Mutating a minibinder against a thioredoxin-dependent peroxiredoxin

The target is the thioredoxin-dependent peroxiredoxin from Pleomorphochaeta sp.

Target sequence: MSLKQQLKDREKNALLTRPKEIADIMNEATLDLKKTGIEEEAKSSGDIFDNAILLDLNSNDIDLYKLVNGKPAIISFYRGSWCPYCNLELRAYESLLKEEENQDVLMIAISPEKPDVTSVEQDVSKLNFTVLSDVNNELAKKLRIMFHLPTSIQDLYGNKVATSTGTLDYNLPLPSTYVIDSNHKIIKAWIDSNYTKRAEPSEVLALYRTL

Starting binder sequence: DDDDDEDEEERRAAFIRAFLEAMRADPNITAEQVRQIADQYFTTEELREYFRKRGLEPSTDDELAELLENMFAY

Modelled complex:
Amino acid sequence: MSLKQQLKDREKNALLTRPKEIADIMNEATLDLKKTGIEEEAKSSGDIFDNAILLDLNSNDIDLYKLVNGKPAIISFYRGSWCPYCNLELRAYESLLKEEENQDVLMIAISPEKPDVTSVEQDVSKLNFTVLSDVNNELAKKLRIMFHLPTSIQDLYGNKVATSTGTLDYNLPLPSTYVIDSNHKIIKAWIDSNYTKRAEPSEVLALYRTL
Amino acid sequence: DDDDDEDEEERRAAFIRAFLEAMRADPNITAEQVRQIADQYFTTEELREYFRKRGLEPSTDDELAELLENMFAY
Repeated sequence: MSLKQQLKDREKNALLTRPKEIADIMNEATLDLKKTGIEEEAKSSGDIFDNAILLDLNSNDIDLYKLVNGKPAIISFYRGSWCPYCNLELRAYESLLKEEENQDVLMIAISPEKPDVTSVEQDVSKLNFTVLSDVNNELAKKLRIMFHLPTSIQDLYGNKVATSTGTLDYNLPLPSTYVIDSNHKIIKAWIDSNYTKRAEPSEVLALYRTL
Repeated sequence: DDDDDEDEEERRAAFIRAFLEAMRADPNITAEQVRQIADQYFTTEELREYFRKRGLEPSTDDELAELLENMFAY
């Protein structure tokens, strides 16, 4: 089953059952975020993917450009282990990258989640790609994909977010996936204000394979 | 039947408040914990009927708990 179908099924079941007042709050927040123009302002095809110092799962500093080492890469921003849509995406990449022909794929998943929270919430032994923490959304800010949760969403989910990030700023990246070339140029970006949407991993991989 | 619509609405509102308070207090709340909260307001049969009216037919307690948790997925 494709990630697209898994995401559609989860969202459908949530929408069929979610109380109207909660659904209205969440829908309005997504519409308001889209109206800000953040998807259009974000760095995209033709732009240079910025460098940053990120944290690995042991809280060691990782220079992103050194990690990529002049090779093409798939880079995906997710919100945290608390997000069921993000976990569907991570599992889809785990399954795709288990295949022997995909052992050379450079895949990096980035979130503002603290490394120790990720280590507890994820099965680290199954992570067959690099997972890094973008503390305080420093890289997300440079890419212009960081947004601030409105008060209505903070009231519902703020404690999950704060526990994940270890901060009270209530900032998250848009779910976003990038394919970058050997010169750090963004070949394609999939960026969505709708937190239930993710790029299809097989489509992302197909583009990656052209480089 | 809609004979108790006003009482059922009050119980749903109370459940929603209780779940939101629990979710705010415990960022790691599980589907089973959500089910335990729902059990304070509804019977298993009432919960199955709620989902059935929305085109979903949970056949196990685990499926029911997961549907309850998924109502607030973000």

Every structure and binding effect described here is a computational prediction, not a measurement.

The first candidate carries A73G. Following this mutation, the binder is predicted to bind more weakly than the starting design. Ala73, in the binder's terminal loop, hydrogen-bonds through its backbone to target Arg18, and glycine keeps that bond. The contacts do not explain the loss, but glycine's flexibility may make the loop costlier to hold in place. Ala73 stays.

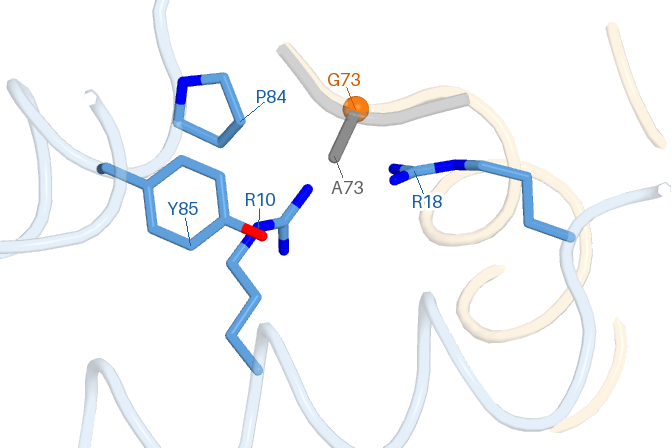
A73G, with the old side chain in gray, the new residue in orange, and target Arg10, Arg18, Pro84 and Tyr85 in blue. These views use one predicted model apiece and draw its polar contacts as dashes; only those that persist from model to model count as bonds in the text.

The next candidate is M23Q, in helix 1, and its predicted affinity is essentially unaltered. Methionine rests against target Leu156, Tyr157 and Lys160. Glutamine still touches the latter two and hydrogen-bonds to the backbone of Leu156. Exchanging nonpolar contact for a polar bond appears to be an even trade, and the starting design is kept.

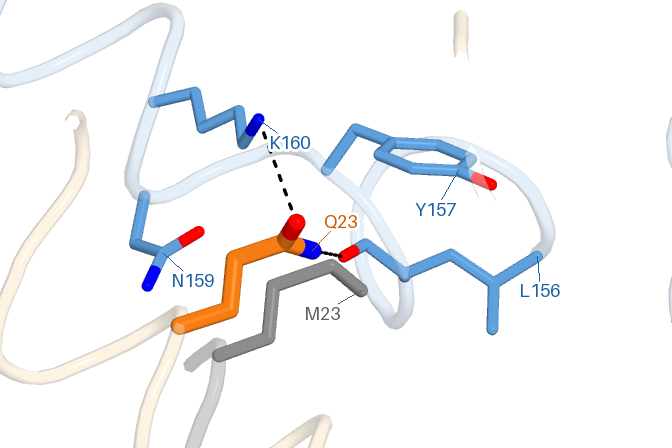
M23Q beside target Leu156, Tyr157, Asn159 and Lys160.

The short version for R54Y, in helix 3, is that worse binding is expected. Both side chains lie against target Leu16 and Thr17. Elsewhere, binder Leu56 gains contact with target Asn13, and binder Ala73 with target Tyr85, so the contacts give no reason for the decline. Arginine's charge or flexibility may suit this spot better than a rigid ring, and it is retained.

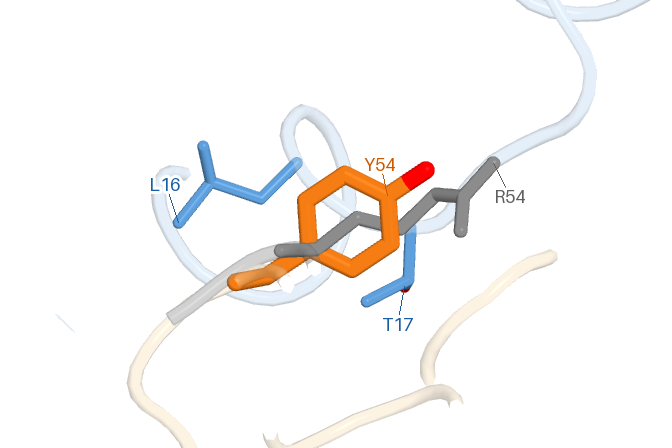
R54Y with target Leu16 and Thr17.

With A25V and Y74M together, predicted affinity sinks far below that of the best design so far. Binder position 25, in helix 1, only grazes target Asn159 either way. The binder's last residue, Tyr74, sits among target Met26, Arg79, Trp82, Leu149, Ile153, Tyr157 and Tyr195, with its backbone hydrogen-bonded to Arg79. Methionine keeps all of this except Leu149. Binder Arg24 and Asn70 also lose their bonds to the backbones of target Asp155 and Arg10, respectively. A slender chain plausibly fills this largely hydrophobic pocket less well than a ring, though A25V may share the blame. Neither mutation is kept.

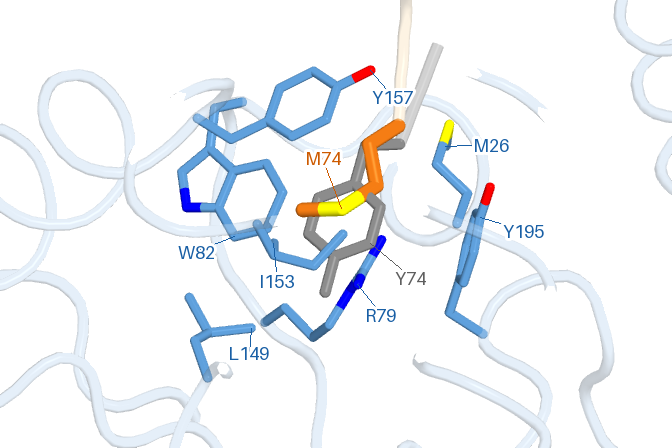
Y74M among target residues including Trp82, Leu149, Tyr157 and Tyr195.

The sequence containing M71L, in helix 4, is modelled as binding far more loosely. Met71 contacts target Thr17 and Pro19, and its backbone hydrogen-bonds to target Arg18. Leucine retains only the Thr17 contact, and binder Met23, Pro27 and Asn70 lose interactions too. The shorter, branched side chain may change how the whole binder settles, and it is set aside.

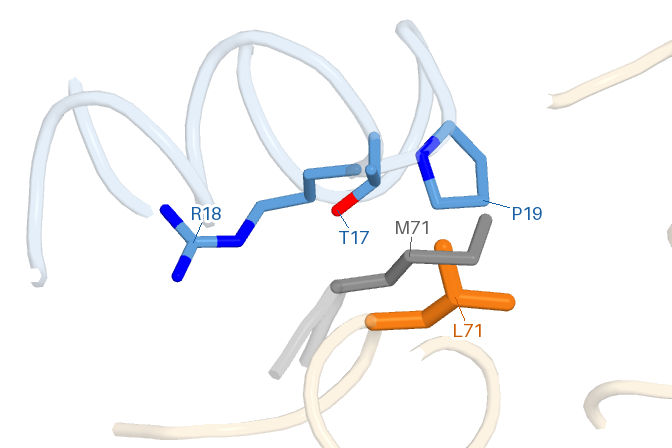
M71L against target Thr17, Arg18 and Pro19.

Following M71F, the binder is predicted to bind far more weakly. Phenylalanine preserves methionine's own contacts, but other binder residues suffer: Arg54 leaves target Thr17, Phe72 leaves target Pro19, and Asn70 loses its bond to the backbone of target Arg10. Together with the leucine result, this suggests that hydrophobicity is not enough and that methionine's flexible, unbranched shape matters. Met71 stays.

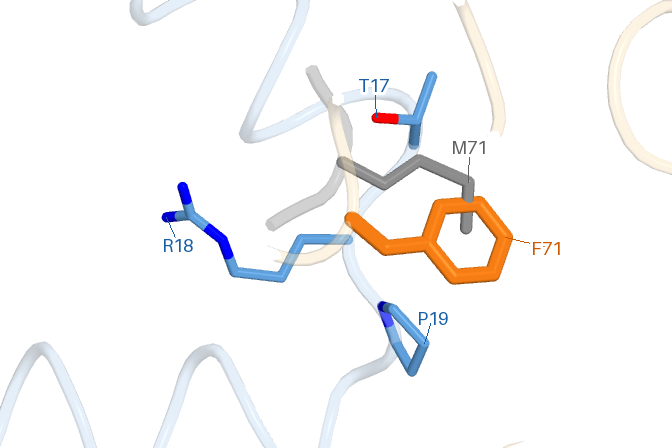
M71F against target Thr17, Arg18 and Pro19.

For L67F with Y74T, predicted affinity is severely compromised. In helix 4, binder Leu67 brushes target Asn13 and Thr17, while phenylalanine brushes only Asn13. Threonine at position 74 keeps the backbone bond to target Arg79, but its packing is reduced to target Tyr157 and Tyr195. An underfilled pocket is the likely cause, although the mutations are not tested separately. Both are dropped.

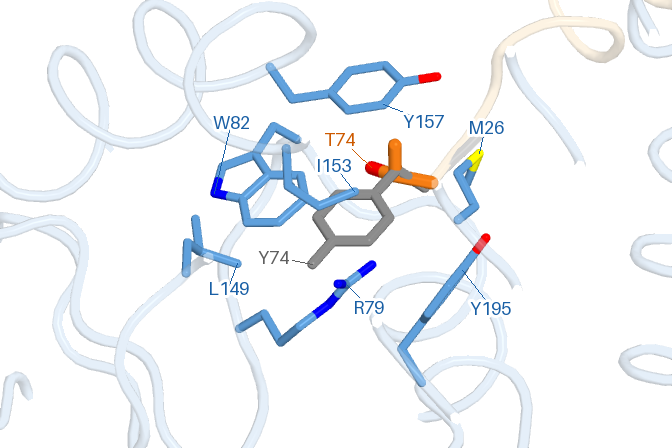
Y74T among target residues including Arg79, Trp82, Tyr157 and Tyr195.

For I16M with L56M, the prediction, in short, is worse binding. Position 16, in helix 1, touches target Pro19 with either side chain. In a binder loop, Leu56 only skims target Asn13 and Thr17, whereas methionine settles against both and against Leu16. Binder Ala73 also reaches target Tyr85. The added contacts leave the result unexplained, and the starting design remains the best design so far.

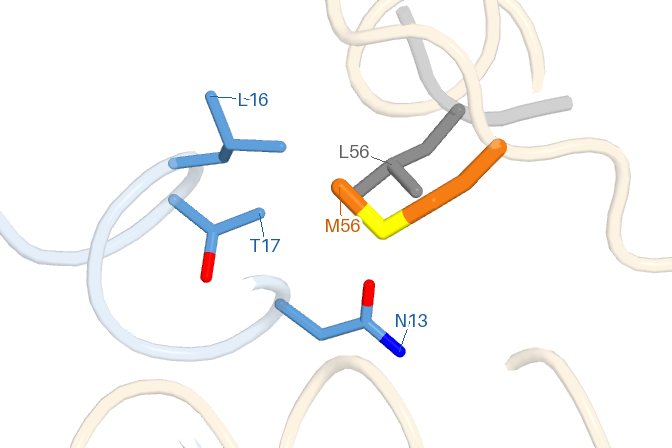
L56M near target Asn13, Leu16 and Thr17.

The Y50W candidate's predicted affinity rises above that of the best design so far. Tyr50, in helix 3, hydrogen-bonds to the backbone of target Thr17, while tryptophan makes only glancing contact there. Meanwhile, binder Phe72 gains contact with target Arg18 and binder Ala73 with target Tyr85, as binder Leu20 and Met23 ease away from target Leu156. The local contacts do not account for the gain; perhaps the larger ring shifts the binder so that its terminal residues fit better. Y50W is carried forward.

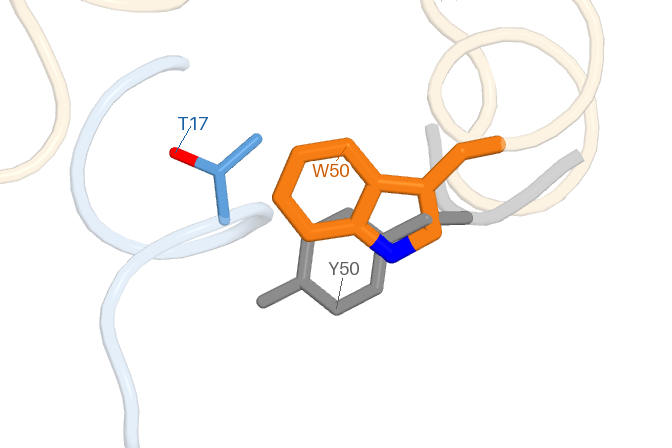
Y50W beside target Thr17.

The sequence that adds N70Y and F72Q, both in helix 4, is predicted to bind far more loosely than the Y50W design. Beforehand, Asn70 hydrogen-bonds to the side chain and backbone of target Arg10. Binder Phe72 lies against target Arg18, Pro19 and Ile22, and its backbone bonds to target Tyr157. The mutant cannot be placed reliably on the target, so its contacts are unknown. Losing a polar anchor, a hydrophobic one, or both could be responsible. Neither mutation is kept.

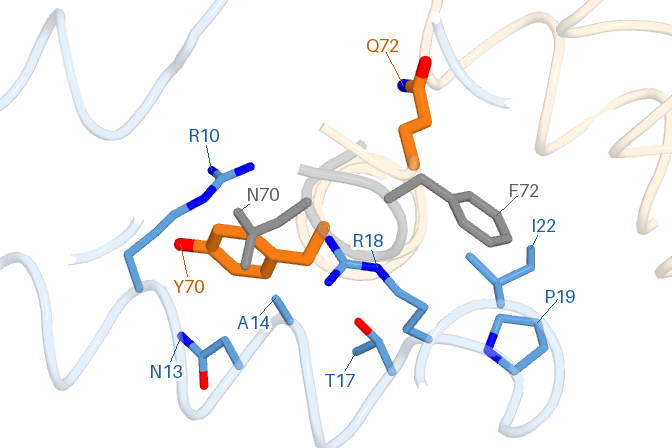
N70Y and F72Q with target residues including Arg10, Arg18, Pro19 and Ile22.

Following L20I, in helix 1, the binder is expected to bind about as strongly as before. Leucine hardly reaches target Ile22 and Leu156, and isoleucine sits against both, but binder Phe72 loses contact with target Arg18. The gain and loss may cancel, and Leu20 stays.

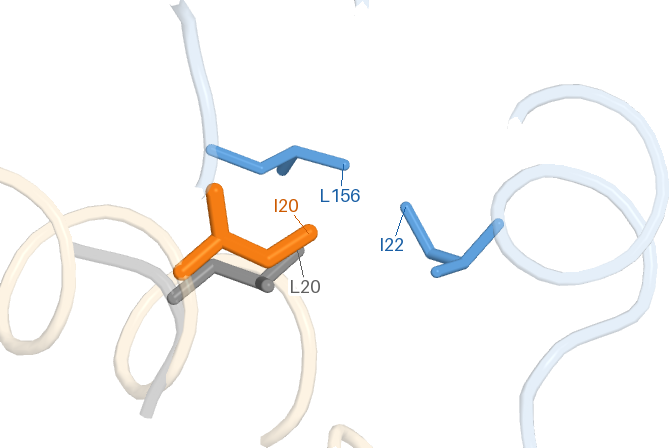
L20I with target Ile22 and Leu156.

For R12Y with N28H, predicted affinity is improved. Arg12, in helix 1, has no lasting contact with the target, whereas tyrosine hydrogen-bonds to the backbone of target Thr17, as binder Tyr50 once did. Binder Trp50 now rests on Thr17, and binder Arg54 withdraws from it. Loop position 28 stays peripheral, with asparagine grazing target Glu121 and histidine grazing Thr163 as well. The new bond is an attractive explanation, but neither mutation is tested alone. Both join Y50W in the best design so far.

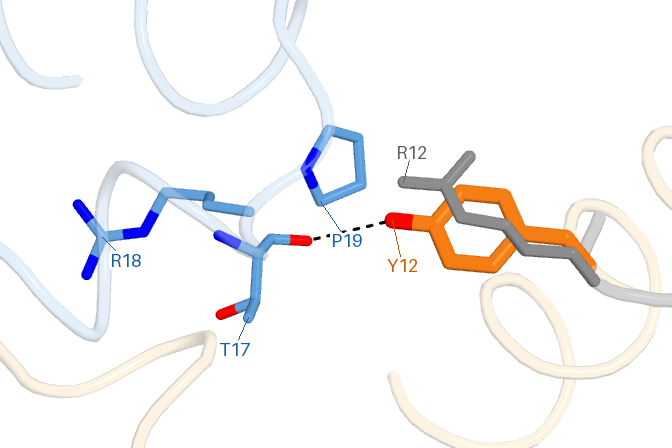
R12Y near target Thr17, Arg18 and Pro19.

The short version for M23I is a prediction of worse binding. Both side chains touch target Tyr157, and binder Arg24 gains contact with target Leu156. However, binder Tyr12 loses its bond to target Thr17, and binder Phe72 its contact with target Arg18. Since unbranched glutamine is tolerated in the starting design, isoleucine's branching next to the backbone may be what unsettles helix 1. Met23 stays.

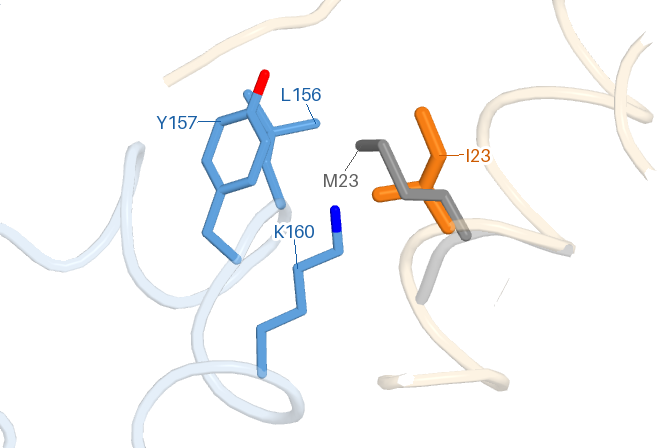
M23I beside target Leu156, Tyr157 and Lys160.

The Y74W candidate's computed affinity falls below that of the best design so far. Tryptophan keeps every tyrosine contact and extends to target Val161 and Leu172. Yet binder Phe72 parts from target Arg18, and binder Ala73 from target Tyr85. The pocket seems to admit the larger ring at its neighbours' expense, and tyrosine is retained.

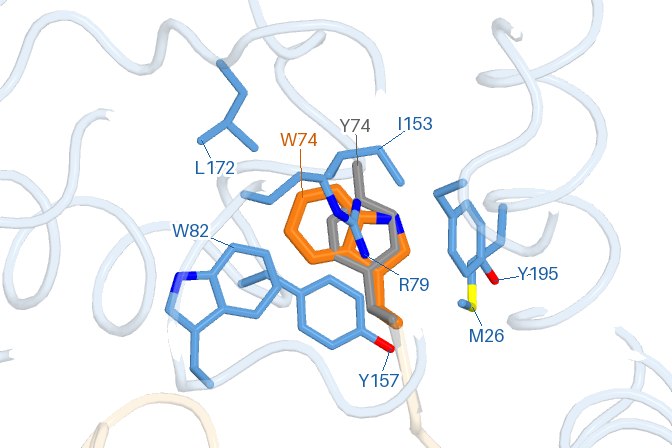
Y74W among target residues including Trp82, Tyr157, Leu172 and Tyr195.

The sequence containing A73G, now on top of the three accepted mutations, is modelled as binding more loosely. The backbone bond to target Arg79's neighbour in the site, Arg18, survives, but alanine's contact with target Tyr85 disappears, while binder Met23 regains target Leu156. Glycine is also unfavourable in the starting design, which lacks that Tyr85 contact, so added flexibility is the explanation that better fits both cases. Ala73 stays.

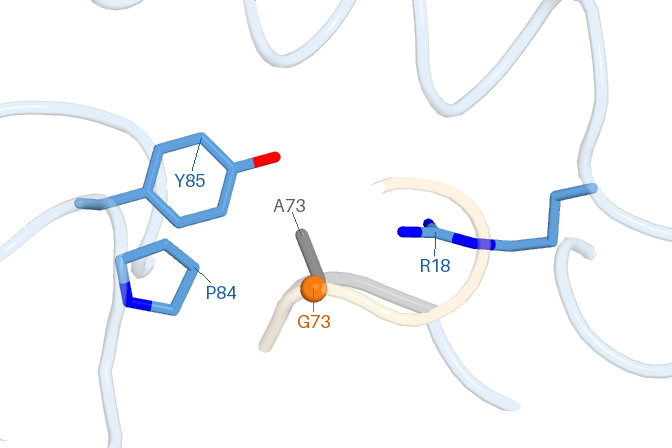
A73G with target Arg18, Pro84 and Tyr85.

Following D26G and Y74F, the binder is predicted to bind far more weakly. Loop position 26 only skims target Asn159 either way, and phenylalanine reproduces tyrosine's contacts. Binder Ala25 loses its backbone bond to target Asn159, and binder Pro27 and Leu67 lose target Lys160 and Asn13, respectively. Binder Met23 and Arg54 regain target Leu156 and Thr17. Glycine may loosen the loop, the tyrosine hydroxyl may matter, or both; this candidate cannot distinguish them. Neither mutation is kept.

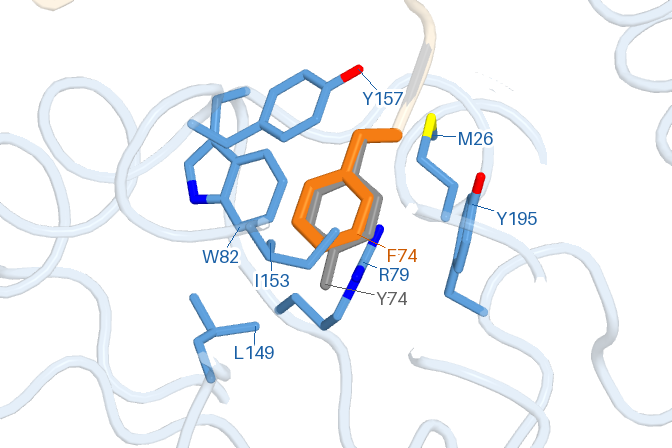
Y74F among target residues including Arg79, Trp82, Tyr157 and Tyr195.

The best design overall carries R12Y, N28H and Y50W. It is predicted to bind far better than the starting design, and its interface is modelled with confidence.

Final binder sequence: DDDDDEDEEERYAAFIRAFLEAMRADPHITAEQVRQIADQYFTTEELREWFRKRGLEPSTDDELAELLENMFAY

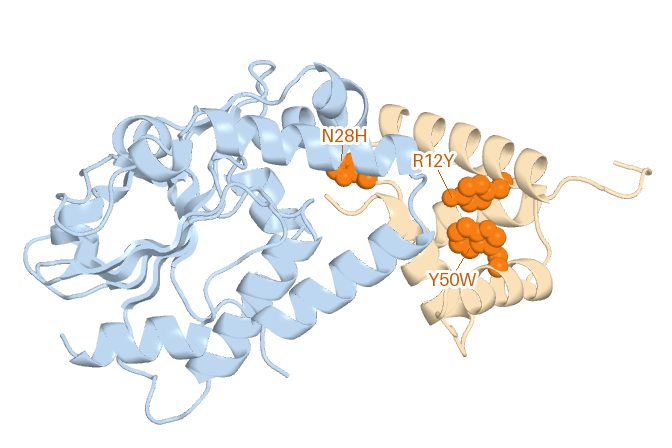
The final complex, with the target in pale blue, the binder in pale orange, and the side chains changed by R12Y, N28H and Y50W as orange spheres.

Against this target, the predictions favor an interface built on binder positions 70 to 74. Tyrosine at 74 suits the pocket around target Trp82, Tyr157 and Tyr195, flexible methionine at 71 lies on target Thr17, and alanine at 73 meets target Tyr85, with the backbones of 71 and 73 bonding to target Arg18. Polar Asn70 and aromatic Phe72 on the binder are worth keeping, though they are tested only as a pair. Around target Thr17, the predictions favor tryptophan at binder position 50, arginine over tyrosine at 54, and a hydrogen-bonding tyrosine at 12, accompanied by histidine at the more distant position 28. Facing target Tyr157, binder position 23 does best with an unbranched side chain.

The predictions argue against glycine at 73, leucine or phenylalanine at 71, isoleucine at 23 and tryptophan at 74. Smaller residues at 74 also look risky, although each comes with a second mutation. Extra contacts alone are a poor guide, since several candidates gain them while predicted binding weakens.